A methionine flanked by a proline and a glutamine marks this site on the target, a HEAT repeat protein from Botrimarina. The binder is an 85-residue minibinder.

Target sequence: MLPKALLTTLILSTATGCQSGGPRMAGLNPFYRPELTSITTPAERVKELRALAEGAPSMDTGASEKMVVDLVRQLGSEPNPMIRQAIIETTTQFKTPLAAKTPIAGLQDEDSHVRQACCRMLAERPTPAGAAALAAVAKQDADFDVRIAAVQALGEQKDPIAQQALLAALEDSDPAMQLVGVQSMRRVSGKDLGGNVADYIALARKQSAPTTAAGSGEPAIEVAERTFGWLPK

Starting binder: GVFDLDEEDKKELKELIKASPVMRKALDEFAEEQGLDPDEEEEAMDLFFDHNPIKLKRVLLAKKYYGLKSDEEIDAAFLYIFYGV

Predicted starting complex, target first:
Amino acid sequence: MLPKALLTTLILSTATGCQSGGPRMAGLNPFYRPELTSITTPAERVKELRALAEGAPSMDTGASEKMVVDLVRQLGSEPNPMIRQAIIETTTQFKTPLAAKTPIAGLQDEDSHVRQACCRMLAERPTPAGAAALAAVAKQDADFDVRIAAVQALGEQKDPIAQQALLAALEDSDPAMQLVGVQSMRRVSGKDLGGNVADYIALARKQSAPTTAAGSGEPAIEVAERTFGWLPK
Amino acid sequence: GVFDLDEEDKKELKELIKASPVMRKALDEFAEEQGLDPDEEEEAMDLFFDHNPIKLKRVLLAKKYYGLKSDEEIDAAFLYIFYGV
């Protein structure tokens, strides 16, 4: 049983940044009005951002560019990771050069949920720079879920680096990582080799520099293949 | 992708949260942190799902992969995935 005080402390540490619109913002912004610290909740802010995203297709290029600059400025000073995630997701709906770079920059966010969202945004708009950034995250991010998100996003990339980058995921001992690695390898290669992870490892090696092969444990792979082989491409 | 939550996943998660005091507590604490109205449970779930899609999908996949049926087994998978315990 997880102690309530420990869970509350973890949430408060994250939430302290979310509620900093009061004293900290007042100290940094001379135009800050104290009565505004209690008006907009994080949920209300997300709702506003989603409404803005819905309007993005109808906004002209000049207005879109100005909006994206403003959103990126807000991102740089936003302490709440849920709101930072929503800003990035909203910004990505605008088709400007700055919007395209924003999720790449967001891969440096301290919050793993924000980094996961950036991976998803990069999957929606594949570019060579995005593919390279995802490849690095898939290999190096400390958070398992961020690596999962990057491996999944690599499945949408057109750049050849994607197939090379998937080898580590395919060789991972965790069935969830192997599953997403196989799914992404099928998508990027256009080849459905069935559910045997070893066949995808062999394919990935042909597409990359020589490395020592490391198969995963057969019982875990066999069970994962039986369980997850029905998932859509 | 495989770790995106589709509508069937969200429906199943809503049923699991109804049945699990552990998962409901995590949702309630998330909602309290974000200043959500307690009567706006759908809003809280929407934001919780949007913020945690990979962890929540891992819970569903673990349930299916290991054939978890009891509330205790599902709660244990949730605690491991969300809190590492």
């Amino acid at each position: 049983m997880l102690p309530k005080a420990l869970l509350t402390t973890l949430i408060l540490s994250t939430a302290t940044g979310c509620q900093s619109g009061g004293p900290r913002m007042a100290g940094l912004n001379p135009f800050y009005r104290p009565e505004l610290t209690s008006i907009t909740t994080p949920a209300e802010r997300v709702k506003e951002l989603r409404a803005l995203a819905e309007g993005a297709p109808s906004m002209d290029t000049g207005a879109s560019e100005k909006m994206v600059v403003d959103l990126v400025r807000q991102l740089g000073s936003e302490p709440n990771p849920m709101i930072r995630q929503a800003i990035i997701e909203t910004t990505t709906q605008f088709k400007t050069p700055l919007a395209a770079k924003t999720p790449i920059a967001g891969l440096q966010d301290e919050d793993s949920h924000v980094r996961q969202a950036c991976c998803r945004m990069l999957a929606e708009r594949p570019t060579p720079a995005g593919a390279a950034a995802l490849a690095a995250v898939a290999k190096q991010d400390a958070d398992f879920d961020v690596r999962i998100a990057a491996v999944q996003a690599l499945g949408e990339q057109k750049d050849p680096i994607a197939q090379q980058a998937l080898l580590a995921a395919l060789e991972d001992s965790d069935p969830a990582m192997q599953l997403v690695g196989v799914q992404s390898m099928r998508r990027v290669s256009g080849k459905d080799l069935g559910g045997n992870v070893a066949d995808y490892i062999a394919l990935a090696r042909k597409q990359s520099a020589p490395t020592t092969a490391a198969g995963s444990g057969e019982p875990a792979i066999e069970v994962a293949e039986r369980t997850f082989g029905w998932l859509p491409k | 992708g495989v770790f995106d939550l589709d509508e069937e996943d969200k429906k199943e998660l809503k049923e699991l949260i109804k049945a699990s005091p552990v998962m409901r507590k995590a949702l309630d604490e998330f909602a309290e942190e974000q200043g959500l109205d307690p009567d706006e449970e759908e809003e809280a779930m929407d934001l919780f799902f949007d913020h945690n899609p990979i962890k929540l999908k891992r819970v569903l996949l673990a349930k299916k992969y290991y054939g978890l049926k009891s509330d205790e087994e599902i709660d244990a998978a949730f605690l491991y995935i969300f809190y590492g315990v």

The target's Met82 meets binder residues Phe30, Gln34, Leu47 and His51, from helices 2 and 3. The binder's helix 4 lies against target Asp145, and its N-terminal loop reaches target Gln152. All structures and binding changes here come from computational prediction, not measurement. Each candidate is built from and compared with the baseline, the best design so far.

## Glu33, Asp46 and Arg58

What happens when E33Q, D46N and R58Q neutralize three charges on the binder's helices? Predicted binding falls sharply. Asp46 had formed a salt bridge with target Arg50, and Arg58 another with target Asp145 while resting against Phe144; Glu33 had no regular partner. The candidate cannot be placed reliably, so its contacts are unknown, but losing those charge pairs is a plausible cause.

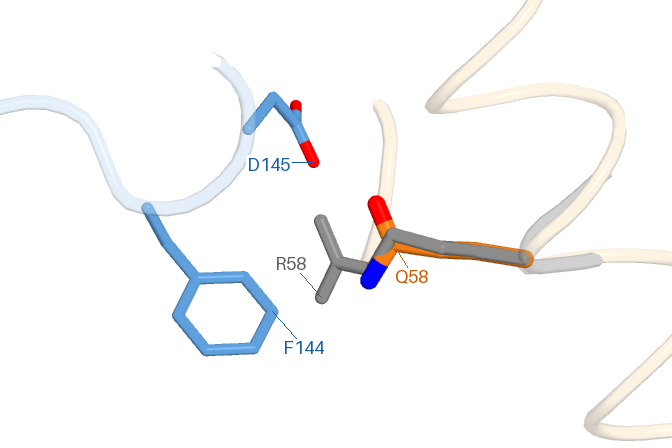
R58Q laid onto the baseline pose near target Phe144 and Asp145, with the old side chain gray, the new one orange and target residues blue. Here and below, any dashes link polar atoms that lie close in one sampled model; a bond that most other predictions lack is treated as absent in the text.

## Phe30 and Lys64

How does the binder fare with F30D in helix 2 and K64L in helix 4? Predicted binding is reduced. Phe30 lay against target Met82, which aspartate only grazes, while position 64 has no lasting contact either way. The binder shifts and loses other interactions, including Asp46's bridge to target Arg50. A short, charged side chain probably suits the nonpolar methionine poorly.

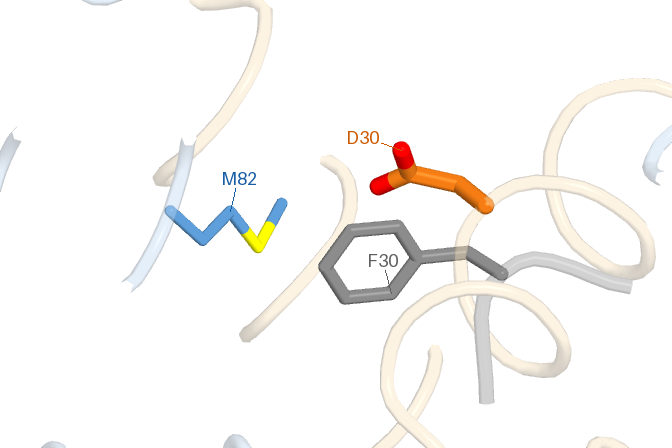
F30D beside target Met82.

## Phe3

Does adding a hydroxyl to the N-terminal loop, through F3Y, matter? It improves predicted binding, and this candidate becomes the baseline. Tyr3 preserves the packing against target Ile148, Ala176 and Val180 and the backbone hydrogen bond to Gln152, and adds a hydrogen bond to Ala176's backbone. That bond may explain the gain, although the pose also moves, bringing binder His51 against target Pro81.

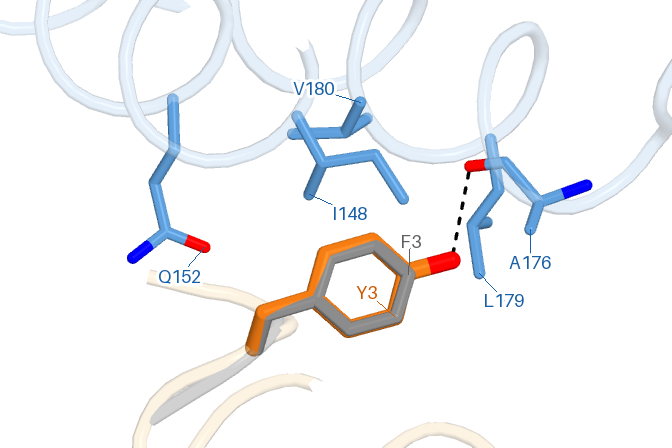
F3Y among target Ile148, Gln152, Ala176 and Val180.

## Leu47

What does L47Q do in helix 3? It greatly reduces predicted binding. Leucine sat against target Ala43, Val46 and Met82. Glutamine keeps only the last two, and binder His51 also loses Met82. The likely cost is a polar amide in a hydrophobic patch that offers it few hydrogen bonds.

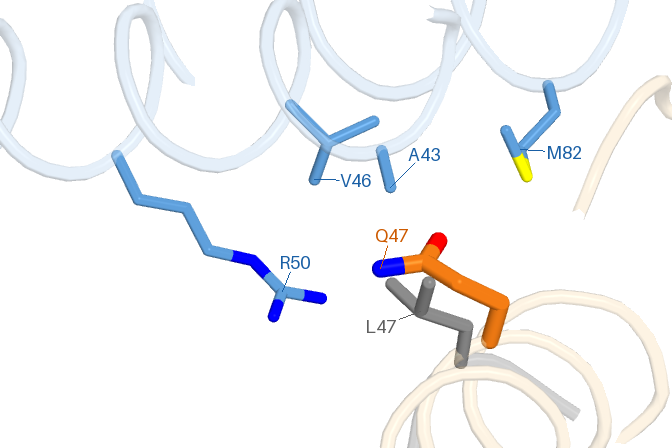
L47Q near target Ala43, Val46 and Met82.

## Val2

What follows from V2L, a slightly longer side chain near the N-terminus? Predicted binding is essentially unchanged, so valine stays. Both residues hydrogen-bond to target Gln152 through their backbone and touch Leu179 and Val180. Leucine gives up target Gln183, apparently at little cost.

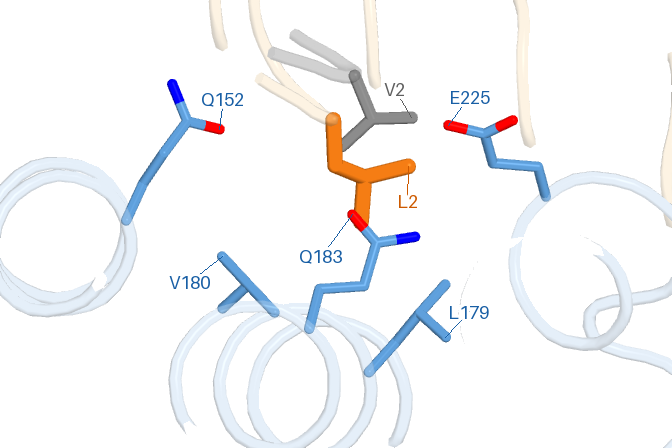
V2L with target Gln152, Leu179, Val180 and Gln183.

## Gly1 and His51

How do G1M at the N-terminus and H51F in helix 3 turn out? Predicted binding is improved, and both are carried forward. Met1 rests on target Gln152 and Glu156, where glycine offered almost nothing. Phe51 gives up histidine's hydrogen bonds to target Gln85 and His113, but packs against both, as well as Pro81 and Met82. Binder Gln34 also gains contacts with target Pro42 and Ala43. Broader packing may be responsible, though neither replacement can be credited alone.

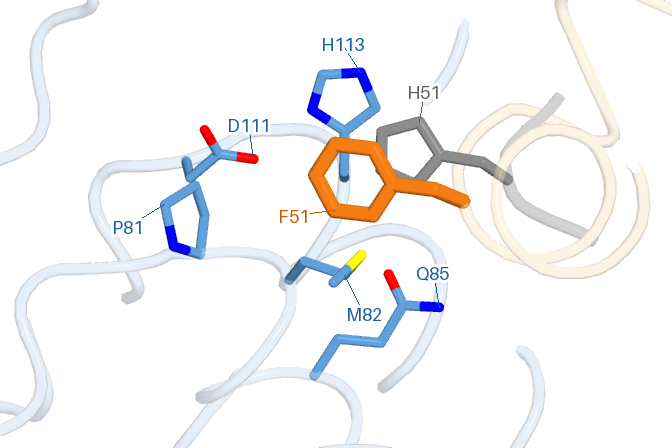
H51F among target Pro81, Met82, Gln85 and His113.

## Ile54

Does the single carbon removed by I54V in helix 4 make a difference? Yes, predicted binding drops. Isoleucine reaches target Gln116, Asp145, Ile148 and Ala149, whereas valine meets only Asp145 and Ile148. Both are branched and nonpolar, so reach seems to be what is missing.

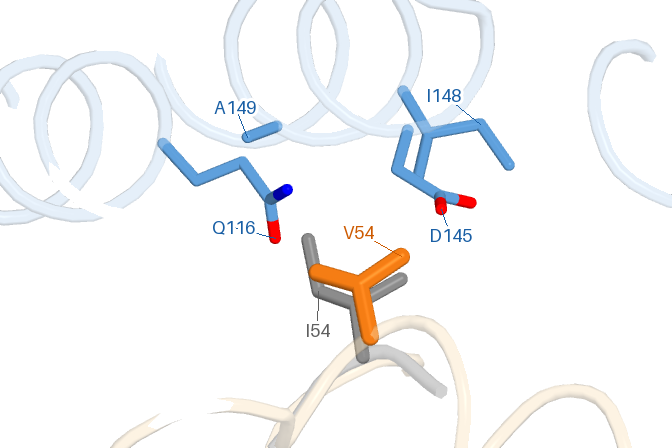
I54V with target Gln116, Asp145, Ile148 and Ala149.

## Asp50, Phe51 and Leu61

What comes of combining D50Q and F51S in helix 3 with L61Y in helix 4? A large reduction in predicted binding. The replacements remove the charge that paired Asp50 with target Arg50 and the ring that lay against target Met82 and His113; Leu61 had only brushed target Leu179. Either removal could matter, but the modelled pose is too uncertain to show new contacts.

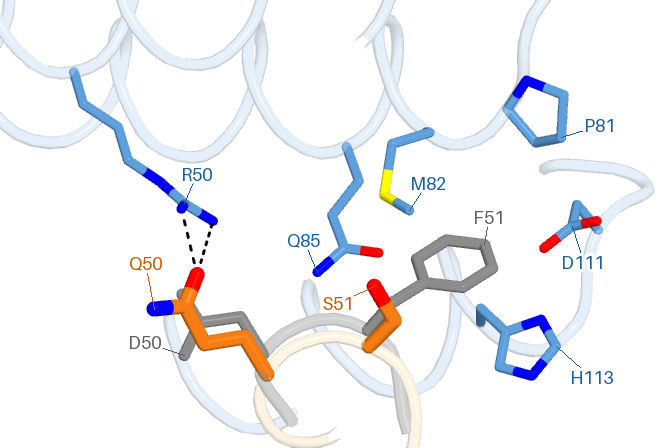
F51S and D50Q with target Arg50, Met82, Gln85 and His113.

## Lys18

Is the design sensitive to K18R in helix 1? Predicted binding stays about the same, and the baseline stands. The charge is conserved, and neither side chain consistently meets the target.

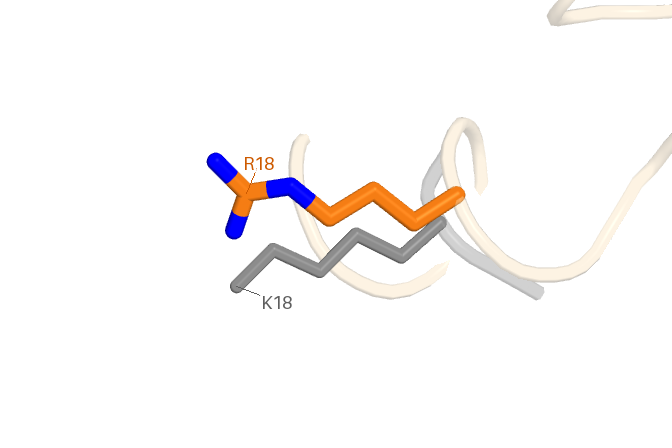
K18R, with no target residue near enough to draw.

## Phe51 and Leu61

Where does pairing F51N with L61F lead? To reduced predicted binding. Of Phe51's target partners, Asn51 retains only His113. The binder shifts, and Phe61 finds a broad target surface including Pro175, Leu179 and Trp230, while binder Gln34 and Leu47 lose contacts around target Ala43. New packing in one region apparently fails to repay losses in another.

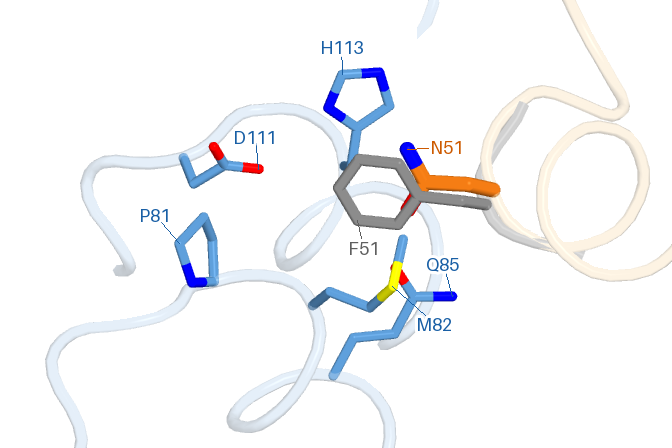
F51N near target Pro81, Met82, Gln85 and His113.

## Val2, Asp4 and Leu47

What if L47Q returns alongside the loop replacements V2S and D4V? Predicted binding is reduced. Positions 2 and 4 lose their hydrogen bonds to target Gln152, and binder Met1 loses its packing. Gln47 hydrogen-bonds to the backbone of target Ala43 but leaves Met82. New salt bridges, from binder Glu40 and Glu43 to target Lys47 and Arg50 respectively, may cushion these losses.

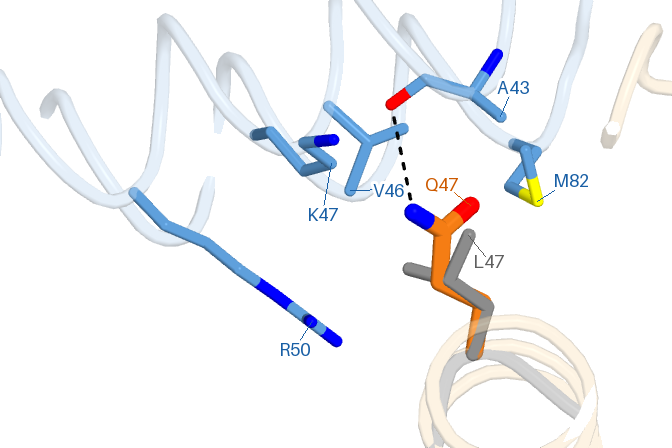
L47Q with target Ala43, Val46, Lys47, Arg50 and Met82.

## Val2, Gln34 and Tyr80

How does V2L fare together with Q34H in helix 2 and Y80K in helix 5? Predicted binding improves, and all three enter the baseline. His34 keeps glutamine's contact with target Met82 and hydrogen bond to Asn80, adds a backbone hydrogen bond to Asn80, and trades Pro42 and Ala43 for Pro81. Binder Leu36 now reaches target Met82 too. Leu2 exchanges target Gln183 for Val180, and binder position 80 remains without a steady partner. Since V2L was neutral earlier, His34 is the likeliest contributor, but it is not tested alone.

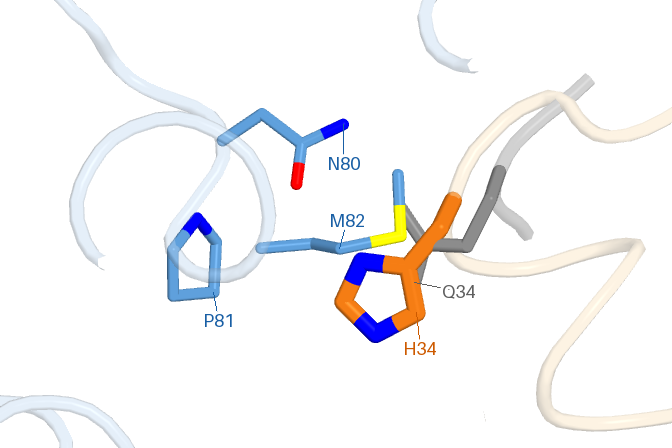
Q34H near target Asn80, Pro81 and Met82, with the old binder laid onto the new pose.

## Leu2 and Tyr65

What is the effect of L2I, with Y65A in helix 4? Predicted binding holds roughly level, and neither is kept. Ile2 loses target Val180 but retains Leu179 and the backbone bond to Gln152. Tyr65 has no persistent target contact in the baseline, so its ring seems dispensable.

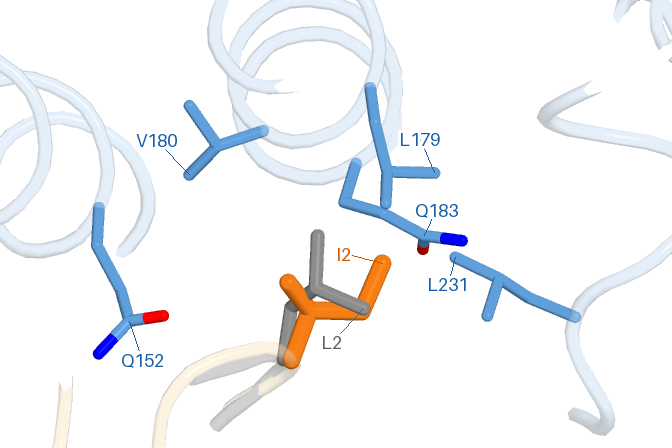
L2I beside target Gln152, Leu179 and Val180.

## Gly35 and Phe51

How does the design respond to G35L, in the loop after helix 2, plus F51A? Predicted binding is greatly reduced. Position 35 only skims target Pro42 before and after. Alanine cannot reproduce the ring's packing against target Pro81, Met82 and His113, which is probably the main cost. Binder His34 and Leu36 each lose a contact as well, so the loop replacement between them may contribute.

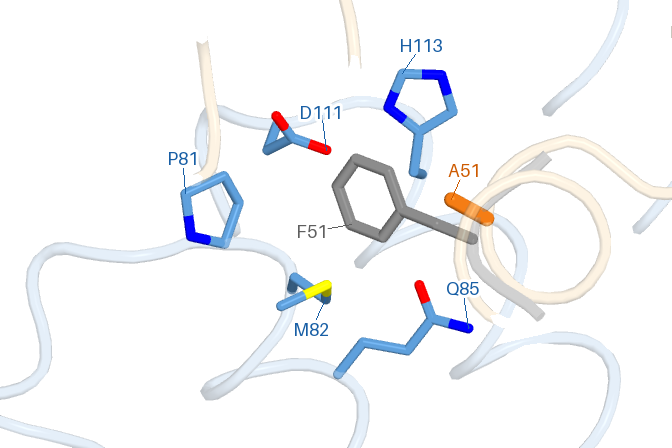
F51A with target Pro81, Met82, Gln85 and His113.

## Leu2, Leu36 and Arg58

What do the loop replacements L2K and L36M bring when joined by R58Q? Predicted binding declines steeply. Lys2 leaves target Leu179 and Val180 for Gln183, and binder positions 2 and 3 lose their hydrogen bonds to the target. Met36 keeps target Met82 but not Ala43. Gln58 scarcely reaches target Phe144 and Asp145, and the salt bridge is gone. Both candidates containing R58Q fare badly, which suggests a role for arginine without isolating it.

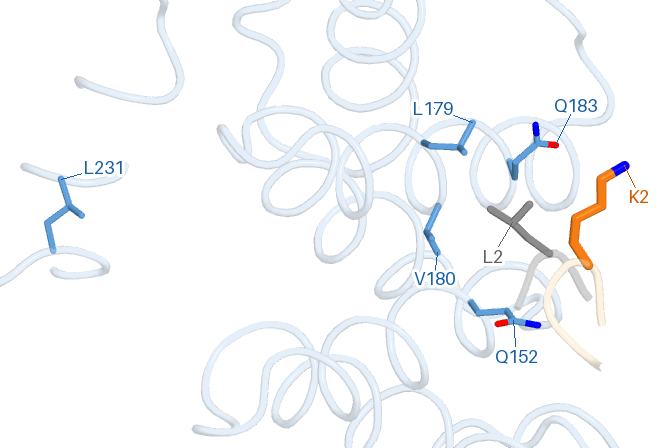
L2K near target Gln152, Leu179, Val180 and Gln183.

## His34 and Gly35

What happens with two large rings, H34W and G35Y, where helix 2 ends? Predicted binding is reduced. Trp34 still lies against target Pro81 and Met82 but lacks both of histidine's hydrogen bonds to Asn80. Tyr35, like glycine, hardly meets target Pro42. Bulk appears to be a poor substitute for those bonds.

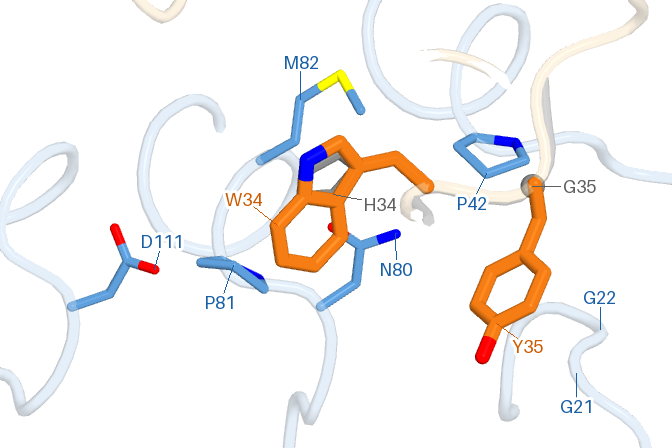
H34W and G35Y near target Pro42, Asn80, Pro81 and Met82.

## The resulting design

The best design is the candidate that adds V2L, Q34H and Y80K to the earlier F3Y, G1M and H51F. Its predicted binding is greatly improved over the start, and its interface is modelled with confidence.

Final binder: MLYDLDEEDKKELKELIKASPVMRKALDEFAEEHGLDPDEEEEAMDLFFDFNPIKLKRVLLAKKYYGLKSDEEIDAAFLKIFYGV

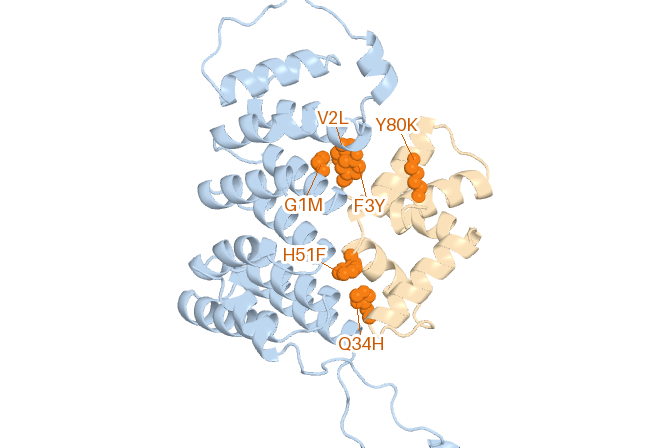
The final complex, with the target pale blue, the binder pale orange and side chains that differ from the start as orange spheres.

Around the target's Met82, the predictions favor nonpolar cover from binder Phe30, Leu36, Leu47 and Phe51, bordered by His34 hydrogen-bonding to target Asn80. In helix 4 they favor isoleucine over valine at position 54. The preferred design also matches charges, with binder Lys55 and Arg58 facing target Asp145, and binder Glu43 and Asp50 facing target Lys47 and Arg50. In the N-terminal loop, valine, leucine and isoleucine serve similarly at position 2, and tyrosine is preferred at position 3, with both backbones bonded to target Gln152.

The predictions argue most directly against glutamine at binder position 47 and a shorter side chain at 54. Evidence from combined replacements also discourages small or small polar residues at 51, aspartate at 30, serine or lysine at 2, bulky rings at 34 and 35, and removing the charge at 50 or 58.